# Reshaping a nanobody against a HicB family protein

The nanobody covered a mixed surface on its target, a HicB family protein from Devosiaceae. On one side, strands and loops offered exposed backbone and hydrophobic side chains bordered by charges. On the other, a helical face placed small uncharged residues among acidic ones.

Target sequence: MDSYLARFQPDGDGYLVTFPDIPEAITGGRTLSEALANAQDGLEVALLTYAGDGRPLPTPSPRPAEGGSFRRISVPAAIVAKLAFIDAFRASGMTQVALAAKLGKGETEVRRMLDPYHKTKLPTIEAGLRALGKRLVVRVEEAA

Starting nanobody: EVQLVESGGGLVQAGGSLRLSCVASGITLDDKVMAWYRQPPGNERDWVATIYRGYTRYADSVKGRFTVSRDNAKNTLYLQMNSLEPEDTATYYCWDTSRNIWGQGTLVTVSS

The two are predicted to dock like this:
């Protein structure tokens, strides 16, 4: 889940941006460039807020058959990996104490791994996913 | 330095009303995406409302009862809360979504 659909509606010389899968998230810009930048920032912030609130991340919808007003907005890969770990932990039913024991880490370190706003290094995220029975797969694709 | 300061919280009877204020300094609110969130005691933080220019969105639990607005001349965001229920008891935070800046919160307690 590395991108979400965003609707760009004309609003004067700029755009109003909404996310079909994320009702909390509205933004926009006075130019397309500004609206795109704000959409990327707003998406990241919204997803971190879901994680911080203990809510499952919204499932991205496929692109509607109707085109023209929609764009897919990418989430930075580091954020995707962090959120995937937090989501996997919460779905597992494992306690923080149990995960700490399995990783050989202190409980404070695990609390930081699960804090959406704490930057966690990729090897640490991968170890956490592995302890949860998950494998991190990274692909590089052509930019659209 | 950017600061957000909430006020207007207090104790209120069920069915009552309160208006919360969030005064910003160091930033102009007029084109910012601003939000209200709340954290009930012992629970996780919940989204309440978002405002961008003249556009608003509300959580289902508050639709029709709460109204978010802003006064650009006073650089202040408001949350008008009507028909309050005990389940609305929480610390209410305003938030600048673009800068990930939170206020310190104002407590609202709704008694039955």
């Amino acid at each position: 889940m590395d991108s979400y659909l965003a609707r760009f509606q004309p609003d004067g010389d700029g755009y109003l941006v909404t996310f079909p899968d994320i009702p909390e998230a509205i933004t926009g810009g006075r130019t397309l460039s500004e609206a795109l930048a704000n959409a990327q920032d707003g998406l990241e912030v919204a997803l971190l807020t879901y994680a911080g609130d203990g809510r499952p991340l919204p499932t991205p919808s496929p692109r509607p058959a109707e085109g023209g007003s929609f764009r897919r907005i990418s989430v930075p890969a580091a954020i995707v990996a962090k959120l995937a770990f937090i989501d996997a932990f919460r779905a597992s039913g494992m306690t923080q104490v149990a995960l700490a024991a399995k990783l050989g880490k202190g409980e404070t370190e695990v609390r930081r791994m699960l804090d959406p706003y704490h930057k966690t290094k990729l090897p640490t995220i991968e170890a956490g996913l592995r302890a949860l029975g998950k494998r991190l797969v990274v692909r590089v694709e052509e930019a659209a | 330095e950017v600061q957000l300061v909430e006020s207007g919280g207090g104790l209120v009877q069920a069915g009552g009303s309160l208006r919360l204020s969030c005064v910003a300094s160091g930033i102009t609110l007029d084109d910012k995406v601003m939000a209200w969130y709340r954290q009930p005691p012992g629970n996780e933080r919940d989204w309440v409302a978002t405002i961008y220019r003249g556009y608003t969105r509300y959580a289902d639990s508050v639709k029709g009862r709460f109204t978010v607005s802003r006064d650009n001349a006073k650089n202040t965001l408001y949350l008008q809360m009507n028909s309050l229920e005990p389940e609305d008891t929480a610390t209410y935070y305003c938030w600048d979504t673009s800068r990930n800046i939170w206020g310190q919160g104002t407590l609202v307690t709704v008694s039955s």

Residues are numbered sequentially along each chain, not by an antibody scheme. All structures, and all judgments of whether binding rose, fell or held, were computed rather than measured.

At the outset, the binder's CDR2 loop lay across target D11, L16 and I26 to G28, while CDR1 reached target T27 and R30. CDR3 and the framework met the target's helical face at V45, T49 and D53. Each variant was built on the best design so far, called the baseline, and every change refers to the binder.

## CDR2 and the target's strands

Owing to Y55H, the complex was predicted to strengthen, and this variant became the baseline. Like tyrosine, histidine hydrogen-bonded to target D11 and rested against D11 and L16. The smaller ring may have fitted more comfortably, but the unchanged contacts did not explain the gain.

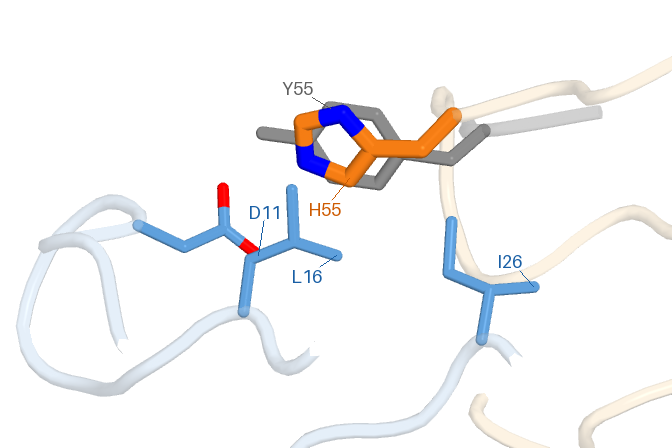
Y55H, with the old side chain in gray, the new one in orange and target D11, L16 and I26 in blue. The close-ups each come from a single predicted structure, whose polar contacts are dashed; the text follows the consensus of the predictions, so the two can differ.

The Y52L+H55V variant showed greatly reduced predicted binding and was discarded. Binder Y52 had spread its ring over target L16, I26, T27 and G28, while binder H55 held target D11. Both replacements lacked a ring and a polar group, but the variant could not be placed reliably on the target, so its contacts were unknown.

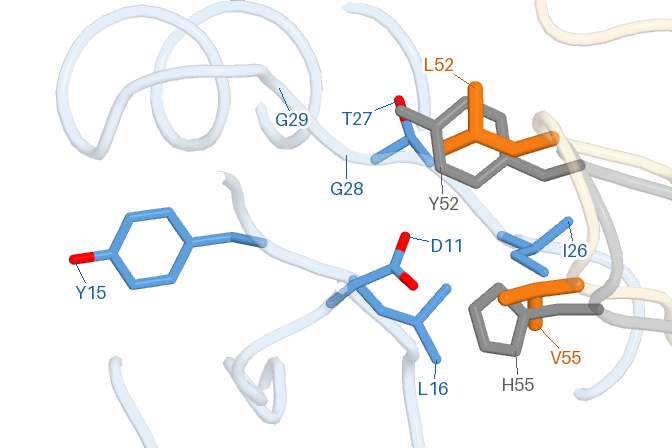
Y52L+H55V with target D11, L16 and I26 to G29.

H55V alone, set against the baseline, was predicted to bind far more weakly, so histidine stayed. Valine still touched target L16 but could not hydrogen-bond to target D11, and binder R53 also lost its salt bridge to that aspartate. The damage may therefore have come from disturbing a neighbor as well.

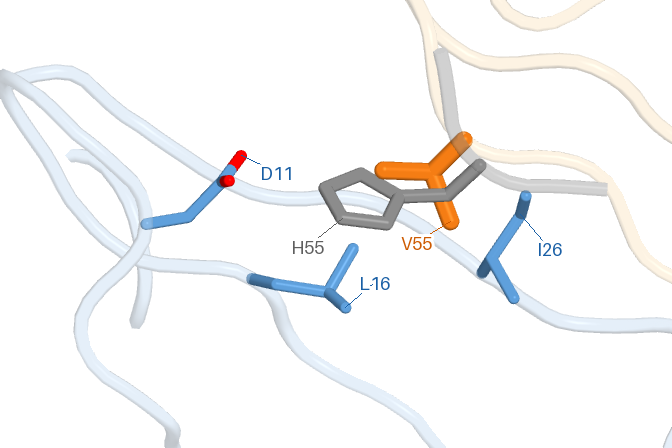
H55V beside target D11, L16 and I26.

## CDR3 and the helical face

With W95F+S98K, predicted affinity improved over the baseline, and both changes were kept. Phenylalanine remained against target V45 but gave up the tryptophan's contact with target T49. Serine had made no stable contact, whereas lysine grazed target N38 and D41. A positive charge near that aspartate may have helped, though neither change was tested alone.

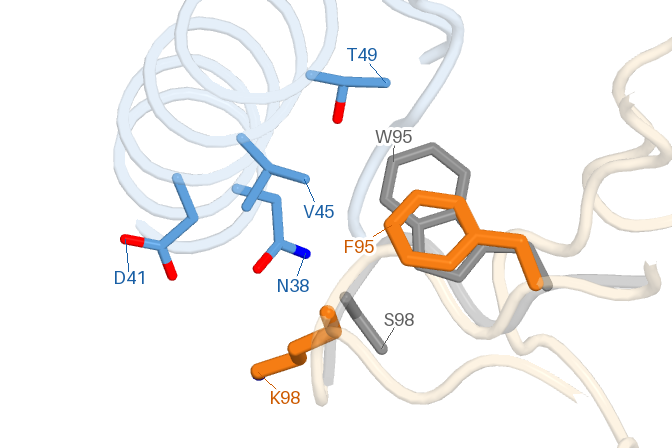
W95F+S98K facing target N38, D41, V45 and T49.

## Around target I26

Owing to I51Q+Y52R, the modelled complex weakened sharply, and the pair was dropped. Binder position 51 made no lasting contact in either form. The new arginine formed a salt bridge with target D11 and a hydrogen bond to the target's Y15 backbone. It lost the tyrosine's contacts with target L16 and I26 and its bond to the G29 backbone, suggesting that new polar links could not replace a well-seated ring.

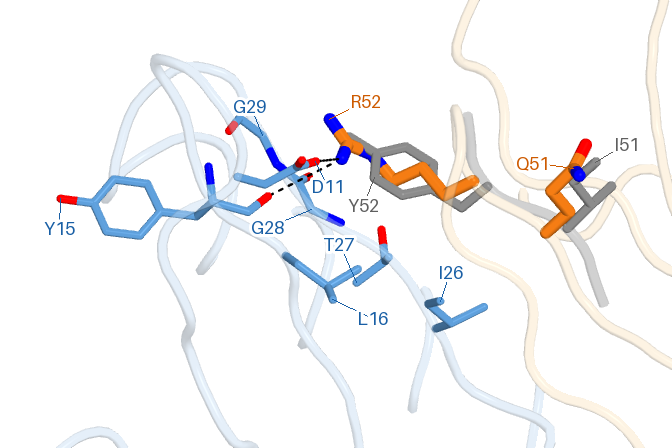
I51Q+Y52R with target D11, Y15, L16 and I26 to G29.

The R53K+R57G variant showed essentially unchanged predicted binding and was not adopted. Lysine preserved the salt bridge to target D11. Binder R57 had leaned on target P23 and I26, and glycine only skimmed I26, so the long side chain appeared dispensable.

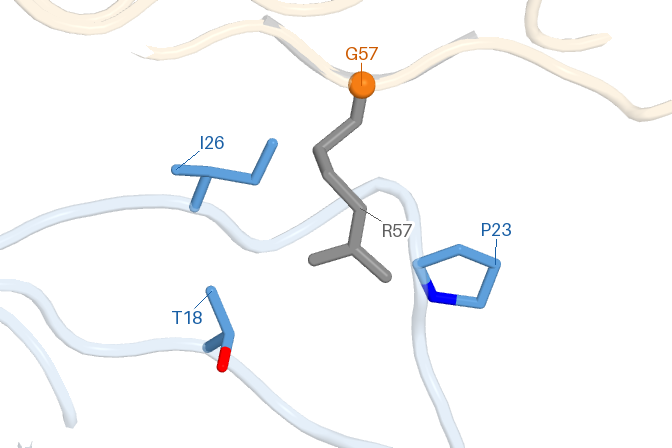
R57G near target T18, P23 and I26.

Compared with the baseline, V33S+R57Q was predicted to bind more strongly and took its place. In CDR1, serine exchanged the valine's contact with target T27 for a hydrogen bond to the target's I26 backbone. Glutamine stayed against target I26 but left P23. Elsewhere, binder T50, K98 and N100 settled against target E24, D41 and V45, respectively. The backbone bond was a plausible contributor, but its effect was not isolated.

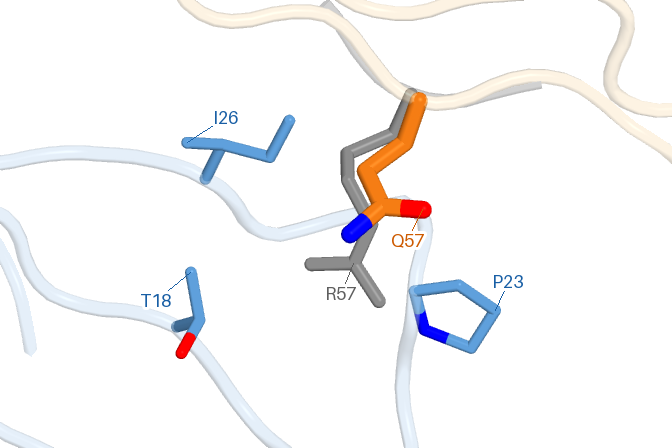
R57Q near target T18, P23 and I26.

With T50D+T56A, predicted affinity fell below the baseline, and both threonines stayed. Aspartate still touched target I26 but lost the threonine's contact with target E24, including a backbone hydrogen bond. It also brought negative charge toward that glutamate, a likely liability. Alanine removed only a faint contact with target I26. New hydrogen bonds from binder S33 and Q57 apparently did not compensate.

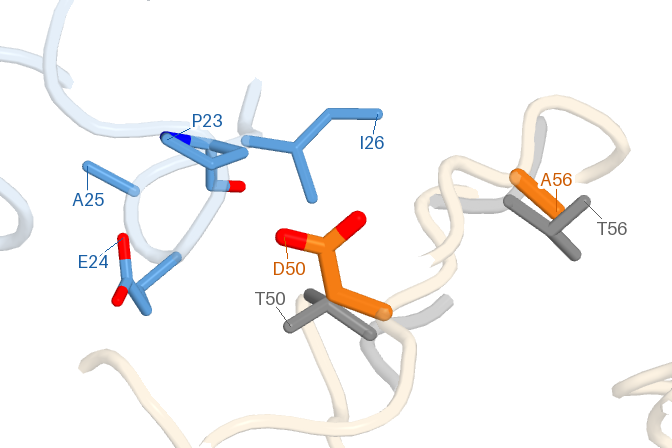
T50D+T56A along target P23, E24, A25 and I26.

## CDR3 near target V45 and Y117

Owing to K98R+N100G, the complex was predicted to strengthen, and both changes were carried forward. Arginine kept the salt bridge to target D41, though not the lysine's hydrogen bond to target N38. Glycine largely withdrew from target V45 and Y117, where asparagine had rested. Binder F95 now touched target Y117 and binder W102 hydrogen-bonded to it, so removing a side chain may have let its neighbors approach.

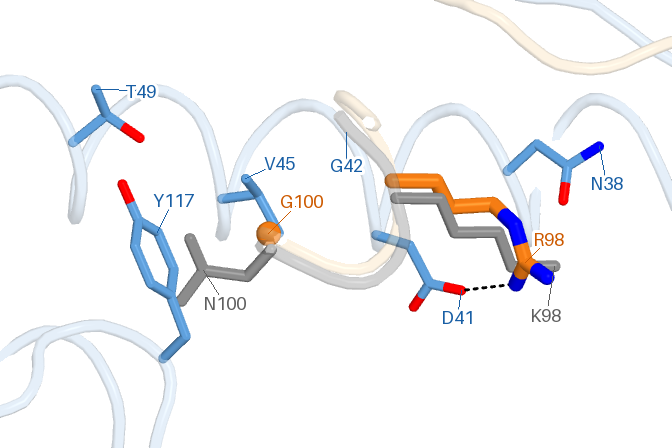
K98R+N100G with target N38, D41, V45 and Y117.

The D30K+G100P variant showed about the same predicted binding, leaving the baseline in place. Binder position 30 had no stable partner with either charge. Proline restored closer contact with target V45 and Y117, but filling that space brought no evident benefit.

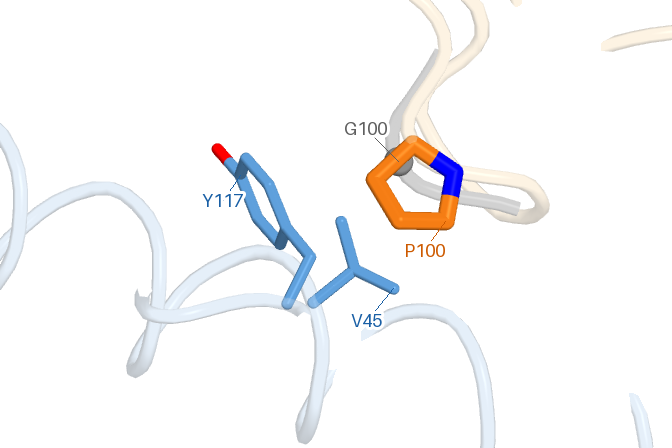
G100P beside target V45 and Y117.

## The binder's loops along the strand edge and beyond

For D30Q+H55T, predicted binding was roughly equivalent to the baseline, which was retained. Binder position 30 again stayed out of the interface. Threonine lay against target L16 and I26 without the histidine's hydrogen bond to target D11, so that bond appeared not to be essential. Unlike H55V alone, this variant preserved the salt bridge from binder R53, which may explain the difference.

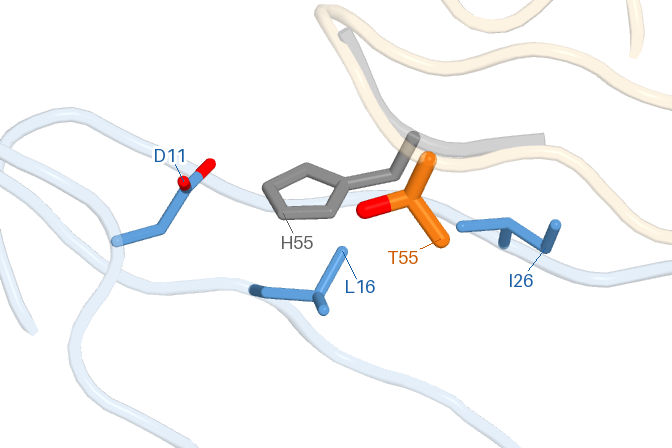
H55T beside target D11, L16 and I26.

With S33R+T56I, predicted affinity diminished, and neither change was kept. Arginine still touched target T27 but lost the serine's bond to the target's I26 backbone, and binder Y52 slipped off that isoleucine too. Binder I56 found no stable partner, where threonine had grazed target I26. A long side chain at binder position 33 may have crowded a site suited to a small one.

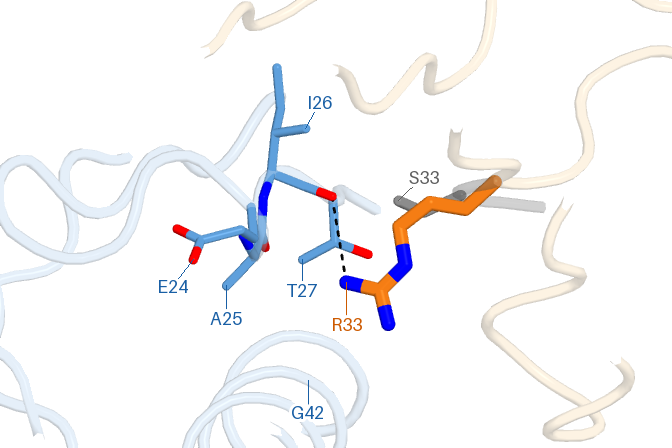
S33R among target E24 to T27 and G42.

Owing to T50M+R53L, the modelled complex weakened greatly, and the variant was rejected. Methionine kept contact with target I26 but had no hydroxyl for the target's E24 backbone. Leucine merely brushed target D11, where arginine had formed a salt bridge. Either polar loss, or both, could have driven the decline.

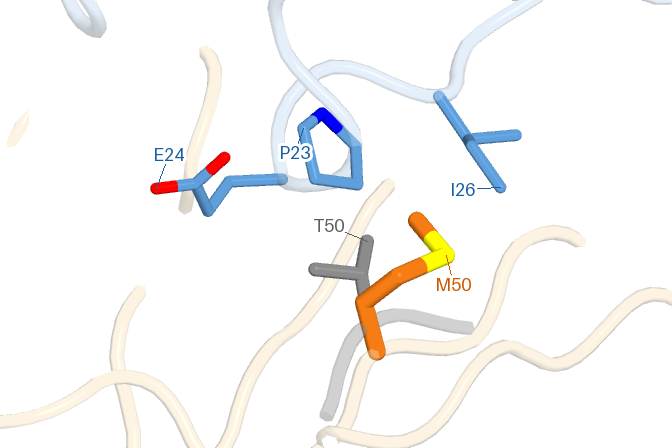
T50M next to target P23, E24 and I26.

The Y52F+R98Y variant showed reduced predicted binding and was set aside. Phenylalanine covered the same target residues as tyrosine but, lacking the hydroxyl, lost the bond to the target's G29 backbone. In CDR3, the new tyrosine replaced the salt bridge to target D41 with glancing contacts at D41 and V45. Aromatic surface apparently could not stand in for these polar links.

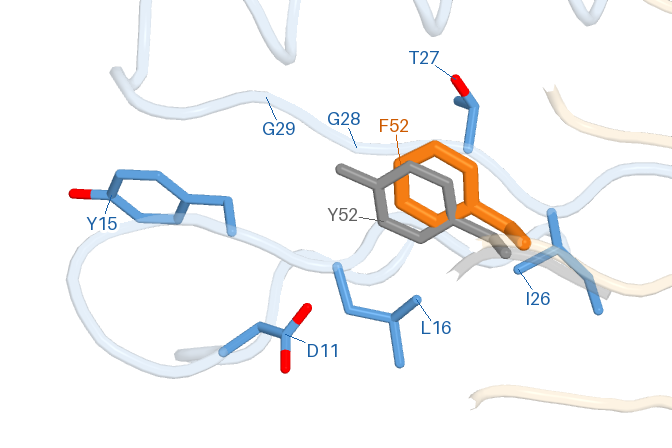
Y52F with target L16 and I26 to G29.

Against the baseline, Q57I+R99H was predicted to bind about equally and was not carried forward. Isoleucine touched target P23 as well as I26, while histidine, like the arginine before it, only skimmed target V45. In the framework, binder R45 gained contact with target D53 and binder Y37 left target T49. Both changed positions seemed tolerant.

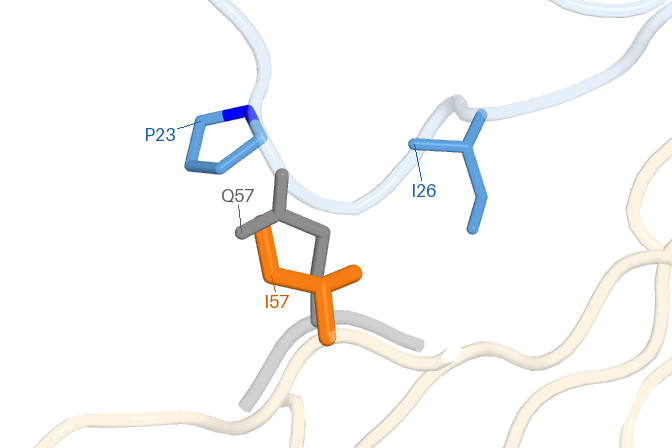
Q57I beside target P23 and I26.

With Y52N+H55V, predicted affinity dropped far below the baseline, and the pair was discarded. Asparagine bonded to the target's I26 backbone but lost the tyrosine's reach to target L16, G28 and G29. Valine left target D11 and lay against L16, I26 and T27. The whole binder shifted, its R53 reaching target N38 and its S33 losing the backbone bond, which suggested that the original residues helped set its position.

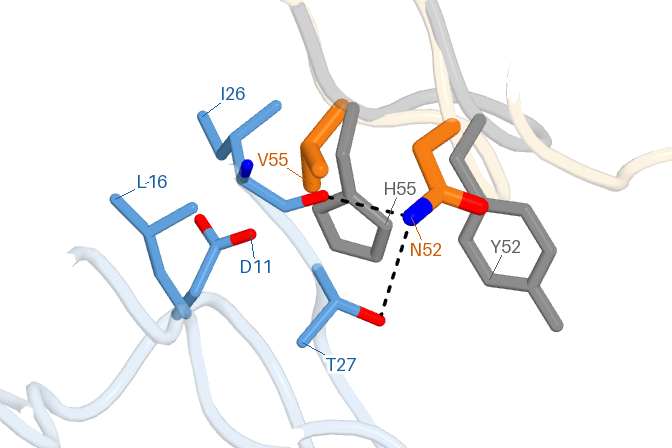
Y52N+H55V with target D11, L16, I26 and T27, the old binder laid onto the new pose.

Owing to D31Y+S33Y, the complex was predicted to weaken severely, so CDR1 stayed as it was. Binder D31 had formed a salt bridge with target R30, whereas tyrosine there found no stable partner. Binder Y33 still touched target T27 and bonded to target N38, but gave up the bond to the I26 backbone. Lost charge pairing and added bulk were both plausible causes.

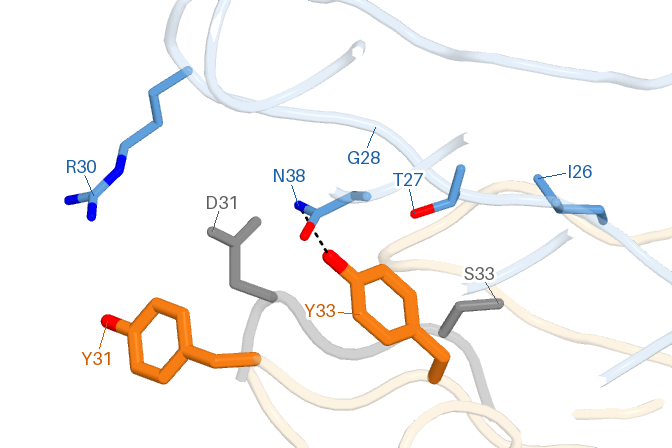
D31Y+S33Y with target I26, T27, R30 and N38.

The H55N variant showed predicted binding similar to the baseline, so histidine remained. Asparagine kept the hydrogen bond to target D11 and the contact with target L16, although it no longer pressed against the aspartate. A ring thus seemed unnecessary at this position.

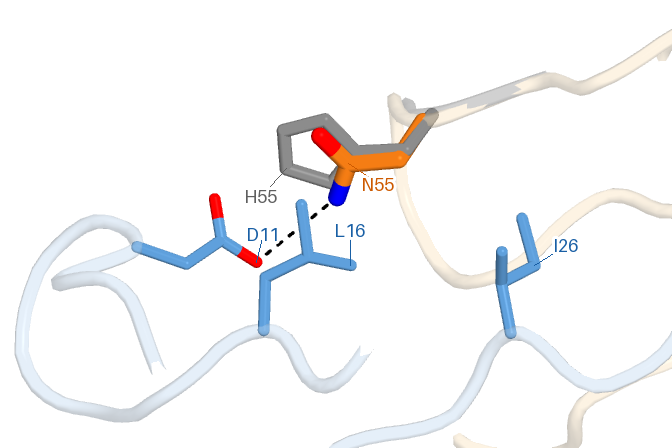
H55N beside target D11, L16 and I26.

## The interface as a whole

The best design carried V33S+Y55H+R57Q+W95F+S98R+N100G. It was predicted to bind far better than the starting nanobody, and its interface was modelled with confidence.

Final nanobody: EVQLVESGGGLVQAGGSLRLSCVASGITLDDKSMAWYRQPPGNERDWVATIYRGHTQYADSVKGRFTVSRDNAKNTLYLQMNSLEPEDTATYYCFDTRRGIWGQGTLVTVSS

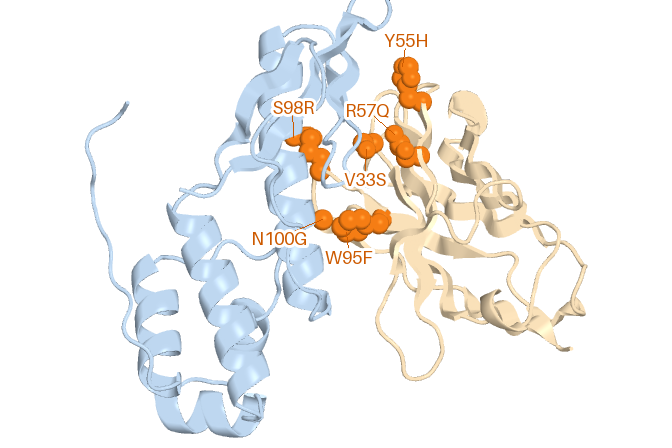
The final complex, with the target in pale blue, the binder in pale orange and side chains that differ from the start as orange spheres.

Along the target's strands and loops, the predictions favored tyrosine at binder position 52, covering target L16 and I26 to G28 and bonding to the G29 backbone. They also favored small hydroxyl residues, binder S33 and T50, bonded to exposed target backbone. At binder position 55, histidine outperformed tyrosine, and the compact polar residues asparagine and threonine were tolerated.

Around this core, the favored designs paired opposite charges: binder D31 with target R30, arginine or lysine at binder position 53 with target D11, and binder R98 with target D41. On the helical face, binder F95 and W102 gathered around target V45, T49 and Y117, with glycine or proline acceptable at binder position 100. The binder's framework contacts, Y37, R45, W47 and W102, were never varied, while its positions 30, 57 and 99 appeared permissive.

The predictions argued against valine at binder position 55. They also disfavored variants that replaced binder Y52 or T50, put a bulky residue at position 33, or removed the charge at 31, 53 or 98, although these lessons rest on paired changes.